# Fitting a nanobody to a charged patch on a GntR-type domain

Charged side chains are comfortable in water, so a binder that covers them has to offer something in return. That is the problem at this site on an HTH gntR-type domain-containing protein from Actinocatenispora, where helices and an N-terminal loop mix many acidic groups with arginines, glutamines and a few aromatic rings.

The target sequence: MSIDPDAPEYAWQQLAALIEDRIAGGKYTRRLPSESSFSQEFGLARNTVRRAMEDLRERGLVVTIPQRGTFVKRDN

The starting nanobody: QVQLVESGGGLVQAGGSLRLSCAASGFTISNQWIYWYRQAPGKEREWVAAILTLTGRTEYADSVKGRFTISRDNAKNTVYLQMNSLKPEDTAVYYCYVLYRGRYWGQGTQVTVSA

This is the structural model for those sequences.
């Protein structure tokens, strides 16, 4: 799956879903790339990436630990 | 096999109401953004409403704010669109949609609003 600027979803929605899919598929198991890394990989503005990360935190899929990064959140 | 099935469409007079349902299978909706879109003849598909099923947080297109209400019942794996104060310009095929490990659309349900 890729970010499609012509798709009906906002870019942050697409990025959040892509990261969720990568987590489920095992590409990310603990630490996620930084917001800057996602911005560079997808050519997205920092605010767009930040909104996607906020969505993932709101949905309990990741947790951000200050000065350590963003991590896949485990239920157990 | 993710599947979304809309129902509840029909013919209604302007000012009337309809309630659409979107029944999901092949995944649990309980922590997803679920969307309603619509497409009128000869027009581009447009976003109508969205709900985050975990929290019940909702968002609406300006054209439907105050008239449409999106809701969910996670136990029934179903999302609803309550449409009130319907106008002829609301006439369209209504689709539910999820972006879950891919892009999945329902088959659509026709809503026709007569003057």
């Amino acid at each position: 799956m890729s970010i499609d600027p012509d798709a009906p979803e906002y870019a942050w929605q697409q990025l959040a879903a892509l990261i969720e899919d990568r987590i489920a598929g095992g590409k990310y198991t603990r630490r996620l790339p930084s917001e800057s890394s996602f911005s560079q990989e997808f050519g997205l503005a920092r605010n767009t990436v930040r909104r996607a990360m906020e969505d993932l935190r709101e949905r309990g899929l990741v947790v951000t630990i200050p000065q350590r990064g963003t991590f896949v959140k485990r239920d157990n | 096999q993710v599947q979304l099935v809309e129902s509840g469409g029909g013919l209604v007079q302007a000012g009337g109401s309809l309630r659409l349902s979107c029944a999901a299978s092949g995944f649990t909706i309980s922590n997803q953004w679920i969307y309603w879109y619509r497409q009128a003849p000869g027009k581009e598909r447009e976003w109508v409403a969205a709900i985050l099923t975990l929290t019940g947080r909702t968002e609406y297109a300006d054209s439907v704010k105050g008239r449409f209400t999106i809701s969910r019942d996670n136990a029934k794996n179903t999302v609803y669109l309550q449409m009130n104060s319907l106008k002829p310009e609301d006439t369209a095929v209504y689709y539910c949609y999820v972006l879950y490990r891919g892009r999945y659309w329902g088959q659509g349900t026709q809503v026709t609003v007569s003057a």

All structures and outcomes here come from computation, and none from a laboratory measurement. Residues are numbered sequentially along each chain, without an antibody numbering scheme. Each step mutates the parent sequence, meaning the best design so far, and is compared with it.

## Step 1: R103H

Q: In the binder's CDR3, Arg103 forms a salt bridge with target Glu9 and hydrogen bonds to Gln14 and the Ser2 backbone. What does histidine do here?

A: Predicted affinity decreases sharply, and no reliable binding pose emerges. Histidine is shorter and mostly neutral, so it probably cannot serve all three partners.

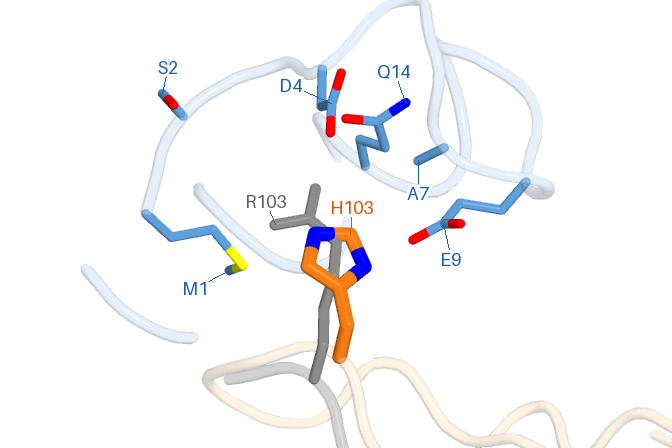
R103H, with the old side chain in gray, the new one in orange, and target residues including Ser2, Glu9 and Gln14 in blue. These views use one predicted model apiece and draw its polar contacts as dashes; the text counts only contacts that most of the models share.

## Step 2: E59F

Q: Binder Glu59, in CDR2, only grazes target Arg51. How does phenylalanine fare?

A: There is a large decrease in predicted affinity, and the binder's placement becomes uncertain. A negative charge near Arg51 may matter despite the light contact, or the ring may not fit.

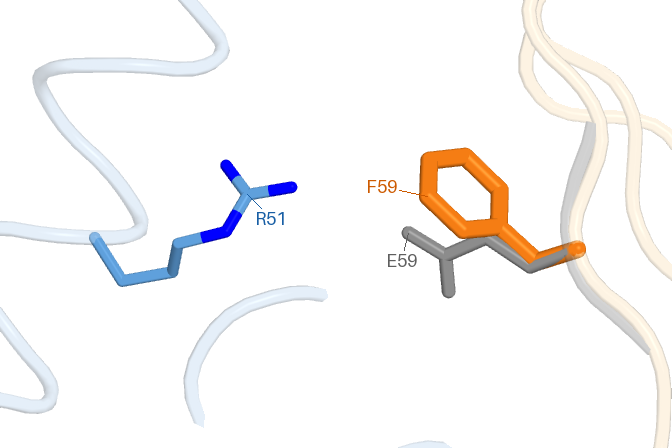
E59F near target Arg51, with the variant laid onto the earlier design's pose.

## Step 3: Y97L

Q: The binder's CDR3 Tyr97 rests against target Glu9 and hydrogen bonds to it. What happens with leucine?

A: Predicted affinity increases, and Y97L joins the parent sequence. Leu97 still lies against Glu9, without the hydrogen bond, while binder Leu99 gains contact with target Gln13. A smaller side chain may let the surfaces settle together.

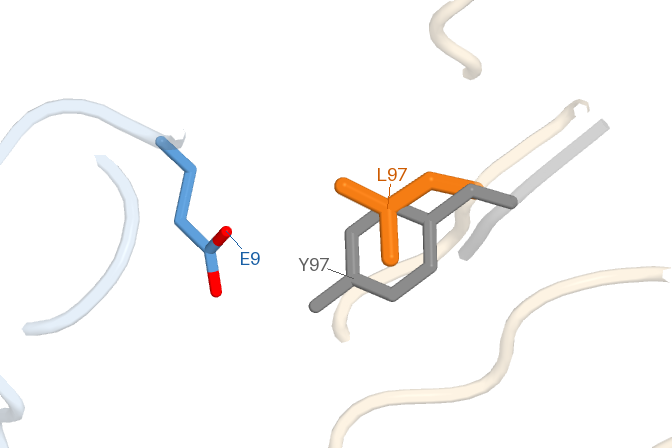
Y97L beside target Glu9.

## Step 4: S30R+T55N

Q: Binder Ser30 in CDR1 has no consistent target contact, and Thr55 in CDR2 just brushes target Glu58. What follows when they become arginine and asparagine?

A: The pair increases predicted affinity, and both mutations are kept. Asn55 hydrogen bonds to Glu58, while Arg30 finds no steady partner. The amide's longer reach is a plausible reason, but neither mutation is tested alone.

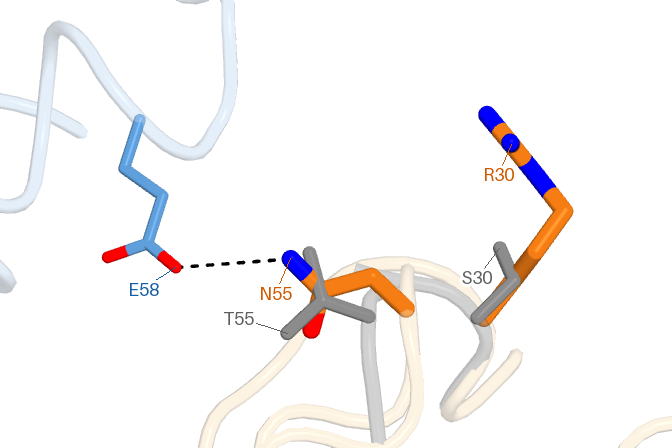
S30R+T55N, shown with target Glu58.

## Step 5: L54F

Q: Leu54 in the binder's CDR2 leans on target Arg59. How does phenylalanine compare?

A: Predicted affinity decreases, so leucine stays. Phe54 loses the Arg59 contact and only skims target Glu58, suggesting that a branched aliphatic group fits against this arginine better than a rigid ring.

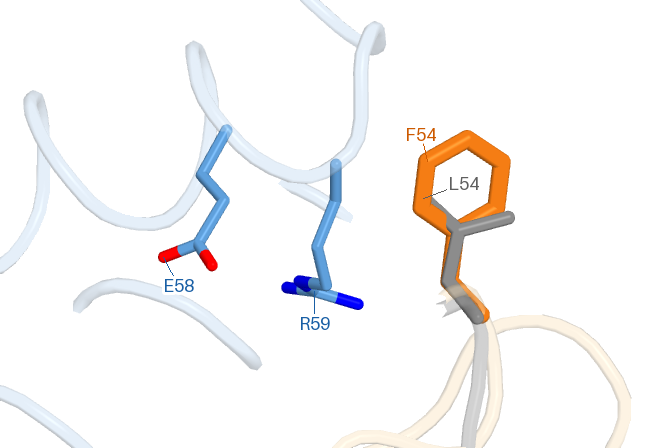
L54F with target Glu58 and Arg59.

## Step 6: Y35N

Q: Binder Tyr35, in CDR1, lies against target Gln13 and hydrogen bonds to it. What does asparagine change?

A: An increase in predicted affinity carries Y35N into the parent sequence. Asn35 keeps the hydrogen bond. Binder Trp33 and Trp47 gain packing with target Trp12 and Tyr10, respectively, and binder Glu59 forms a salt bridge with target Arg51, although binder Leu99 leaves target Ala17. Making the same bond with a shorter side chain probably lets the neighbors move closer.

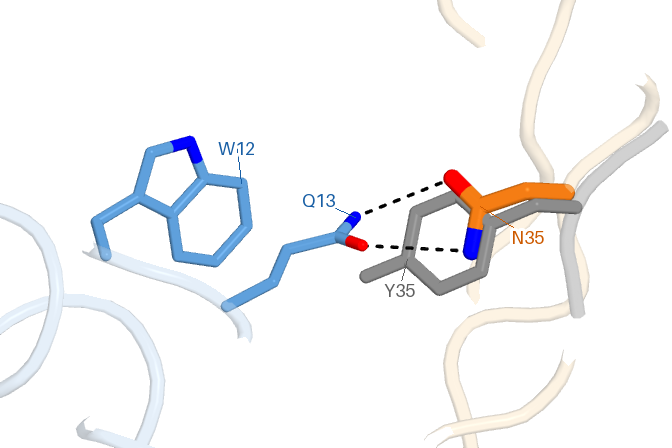
Y35N with target Trp12 and Gln13.

## Step 7: R101H

Q: Arg101 in the binder's CDR3 makes only glancing contact with target Asp21 and Ala24. What is the effect of histidine?

A: Predicted affinity decreases. His101 hydrogen bonds to Asp21 and binder Leu99 regains target Ala17, but binder Tyr100 loses its packing against target Glu20. The gains may not repay that loss and the removal of positive charge near two acids.

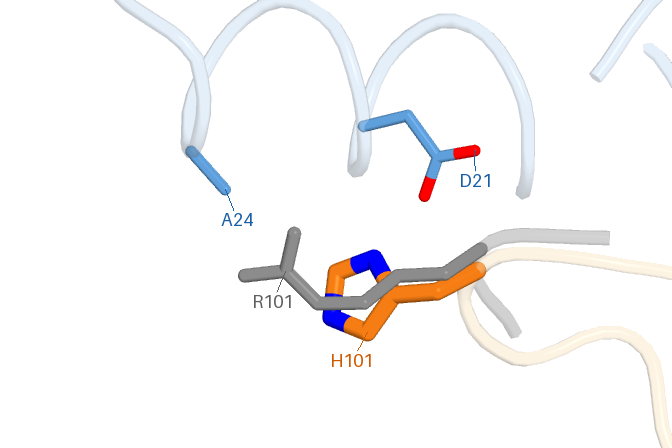
R101H with target Asp21 and Ala24.

## Step 8: R101M+G102S

Q: Binder Arg101 skims target Asp21 and Ala24, and its neighbor Gly102 brushes target Met1. How do methionine and serine perform?

A: Together they decrease predicted affinity. Both new residues make only marginal contacts, and binder Tyr100 again leaves target Glu20. Lost charge or lost glycine flexibility could be responsible.

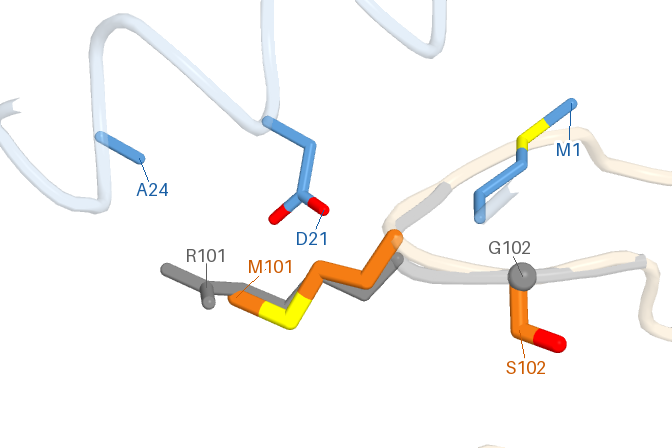
R101M+G102S with target Met1, Asp21 and Ala24.

## Step 9: Q32R

Q: The binder's CDR1 Gln32 hydrogen bonds to target Glu20. What if it becomes arginine?

A: Predicted affinity decreases. Arg32 forms a salt bridge with Glu20 but also sits near target Arg59. Binder Leu54 and Tyr100 lose their packing against Arg59 and Glu20, respectively. Repulsion and disturbed packing appear to outweigh the new charge pair.

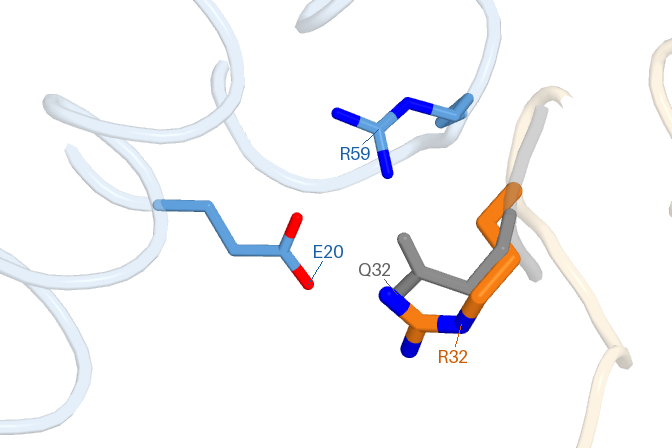
Q32R with target Glu20 and Arg59.

## Step 10: W33N+L99N

Q: Binder Trp33 in CDR1 rests on target Trp12 and hydrogen bonds to Asp55, while binder Leu99 in CDR3 covers target Glu9, Gln13 and Gln14. What happens with asparagine at both?

A: Predicted affinity decreases steeply, leaving no dependable model of the complex. Small polar amides probably cannot replace so much packing surface, though the two effects cannot be separated.

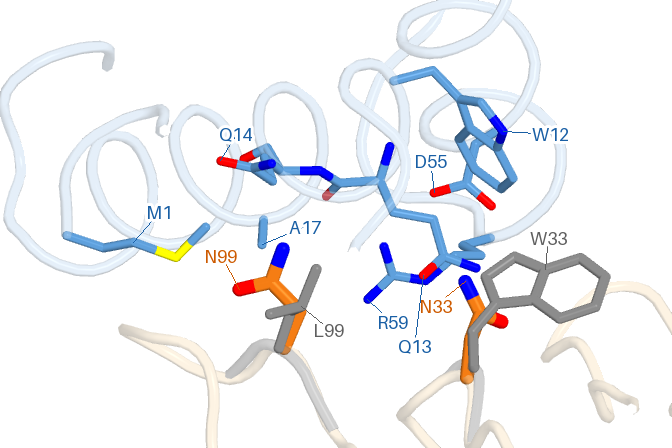
W33N+L99N laid onto the earlier design's pose, with target residues including Trp12, Gln13, Gln14 and Asp55.

## Step 11: W33Y

Q: What if binder Trp33, with its contacts to target Trp12 and Asp55, changes alone to tyrosine?

A: The result is a large decrease in predicted affinity. Tyr33 touches both residues but hydrogen bonds to target Arg51 instead of Asp55. Binder Trp47 and Tyr100 lose packing, and binder Arg103 releases the target's Ser2 backbone. The indole's shape and NH donor seem to help position the whole interface.

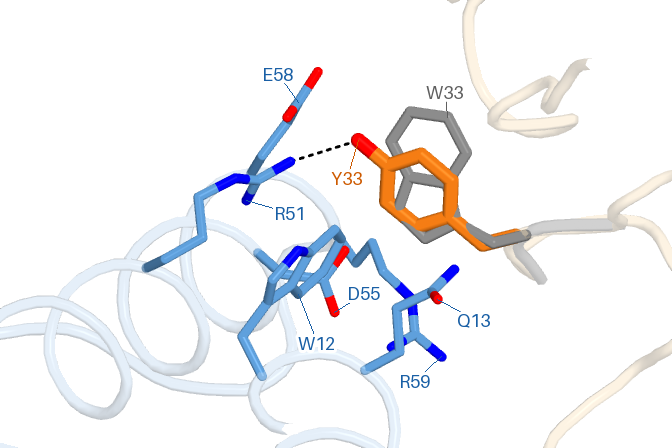
W33Y with target residues including Trp12, Arg51 and Asp55.

## Step 12: G102L+R103Y

Q: Binder Gly102 grazes target Met1, and binder Arg103 engages target Ser2, Glu9 and Gln14. How do leucine and tyrosine fare?

A: Predicted affinity decreases greatly, and the binder cannot be placed with confidence. Losing the arginine's polar network is a likely cause, as in step 1, though leucine may also strain the loop.

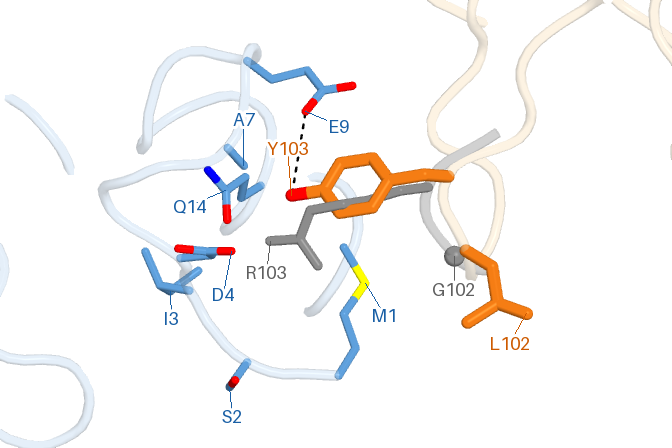
G102L+R103Y with target residues including Met1, Ser2, Glu9 and Gln14.

## Step 13: L97W

Q: Binder Leu97 sits against target Glu9. What does tryptophan do in its place?

A: It sharply decreases predicted affinity. Trp97 still meets Glu9, and binder Leu99 regains target Ala17, but binder Asn35, Trp47 and Glu59 lose their respective links to target Gln13, Tyr10 and Arg51. Together with step 3, this suggests that bulk here props the surfaces apart.

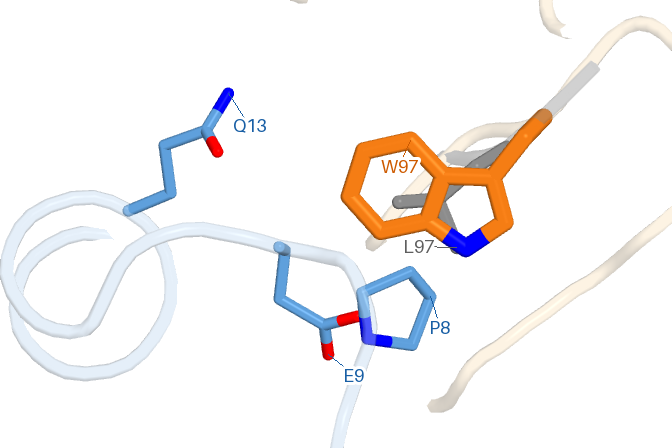
L97W with target Pro8, Glu9 and Gln13.

## Step 14: Q32E+R103Y

Q: Binder Gln32 bonds to target Glu20, and binder Arg103 to target Ser2, Glu9 and Gln14. What comes of substituting glutamate and tyrosine?

A: Predicted affinity decreases by a wide margin, with no trustworthy pose. Glu32 would put one acid beside another, and Tyr103 cannot form a salt bridge, so either could contribute.

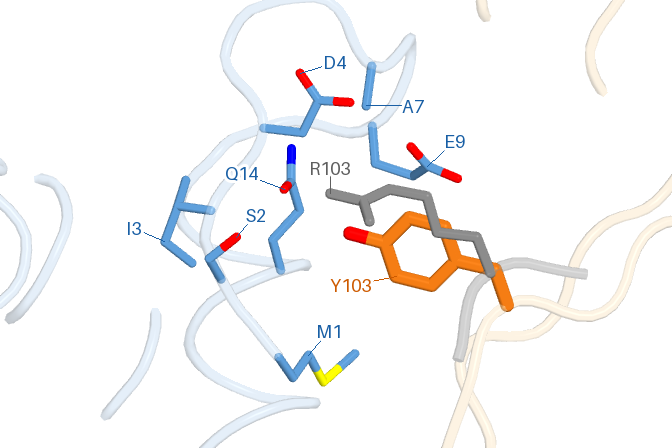
R103Y with target residues including Ser2, Glu9 and Gln14.

## Step 15: L52S+Y100K

Q: The binder's CDR2 Leu52 lies across target Glu58 and Arg59, and its CDR3 Tyr100 rests on target Glu20. How do serine and lysine compare?

A: A large decrease in predicted affinity follows, and the binding geometry is unresolved. Even charged target residues have carbon stems to pack against, and both mutations may give up that packing.

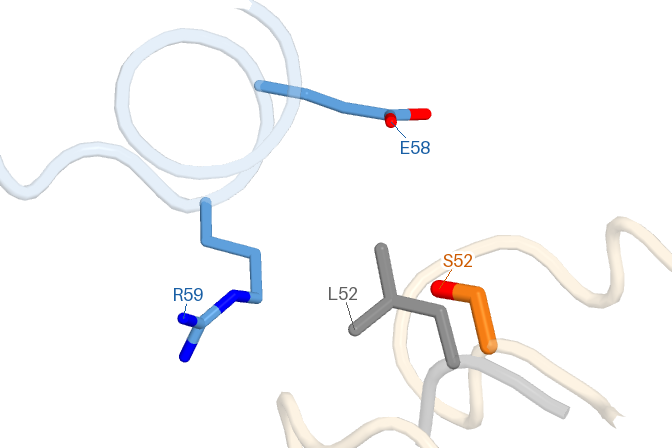
L52S with target Glu58 and Arg59.

## Step 16: N31D+N35D

Q: In the binder's CDR1, Asn31 holds target Arg59 through packing and backbone hydrogen bonds, while Asn35 bonds to target Gln13. What if both become aspartate?

A: Predicted affinity decreases strongly, and the binder adopts a different pose. Asp31 has no stable partner, while Asp35 forms a salt bridge with target Arg22. Two extra negative charges probably suit the original, acid-rich site poorly.

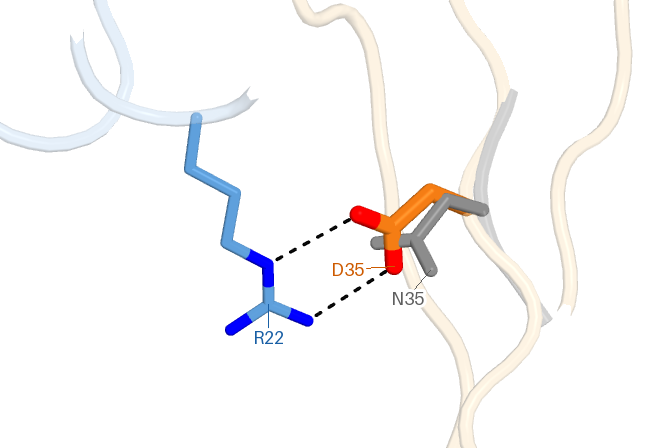
N35D near target Arg22, with the old binder laid onto the new pose.

## Step 17: R101N+R103I

Q: Binder Arg101 brushes target Asp21 and Ala24, while binder Arg103 links target Ser2, Glu9 and Gln14. What do asparagine and isoleucine bring?

A: They greatly decrease predicted affinity. Both make only faint contacts. Binder Gln32 and Tyr100 also lose their interactions with target Glu20, and binder Trp105 comes off Glu9. Removing two positive charges likely loosens the fit to this acidic surface.

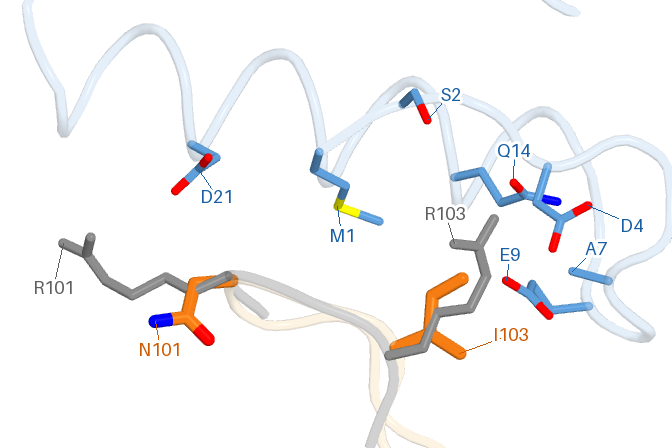
R101N+R103I with target residues including Met1, Glu9, Gln14 and Asp21.

## Step 18: N31R+R101M

Q: Binder Asn31 lies against and hydrogen bonds to target Arg59, and binder Arg101 skims target Asp21 and Ala24. What happens with arginine and methionine, respectively?

A: Predicted affinity decreases sharply. Arg31 keeps the backbone bonds and adds a salt bridge to target Asp75, and Met101 settles against Asp21 and Ala24. However, position 31 stops packing against Arg59, binder Arg103 loses target Ser2, and binder Trp105 loses target Glu9. These mixed changes do not clearly explain so large a drop.

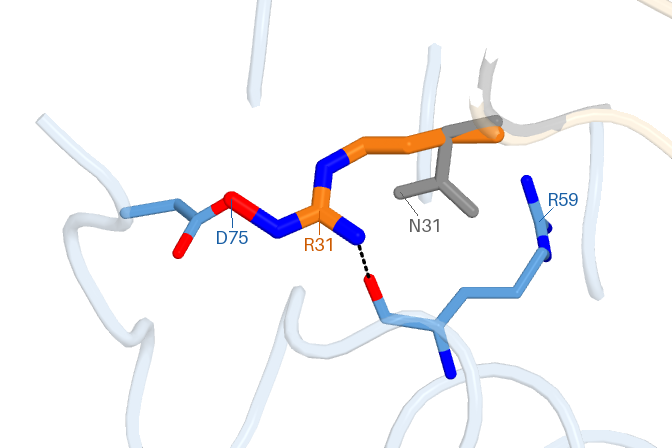
N31R with target Arg59 and Asp75.

## What this target wants from a binder

The best design is the parent sequence from step 6, carrying S30R+Y35N+T55N+Y97L. Its predicted affinity is far higher than the starting nanobody's, and its interface is modelled with confidence.

The final sequence: QVQLVESGGGLVQAGGSLRLSCAASGFTIRNQWINWYRQAPGKEREWVAAILTLNGRTEYADSVKGRFTISRDNAKNTVYLQMNSLKPEDTAVYYCLVLYRGRYWGQGTQVTVSA

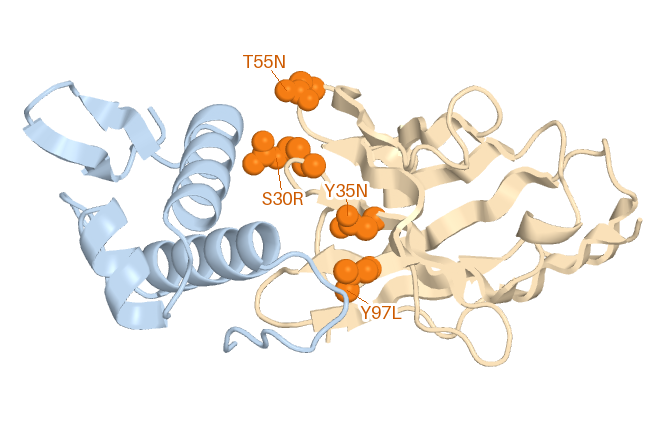
The final complex, with the target in pale blue, the binder in pale orange, and side chains that differ from the start as orange spheres.

The predictions favor keeping three binder residues in particular, each costly to change alone. Arg103 supplies charge and reach for target Ser2, Glu9 and Gln14. Trp33 offers an indole to target Trp12 and Asp55, and Glu59 provides an acid for target Arg51.

They also favor compact binder side chains at positions 35 and 97: a neutral amide facing target Gln13 and a leucine against target Glu9. Binder Leu54, Gln32 and Arg101 are each preferred to the single replacement tried. Support for the binder's packing residues Leu52, Leu99 and Tyr100, and its hydrogen-bonding Asn31 and Asn55, is less direct because it comes from paired mutations.

The changes to avoid in the binder, by these predictions, are large rings at 54 or 97, a charge at 32, paired acids at 31 and 35, and removal of the CDR3 arginines. A new hydrogen bond or salt bridge is unlikely to help if it costs the packing around it.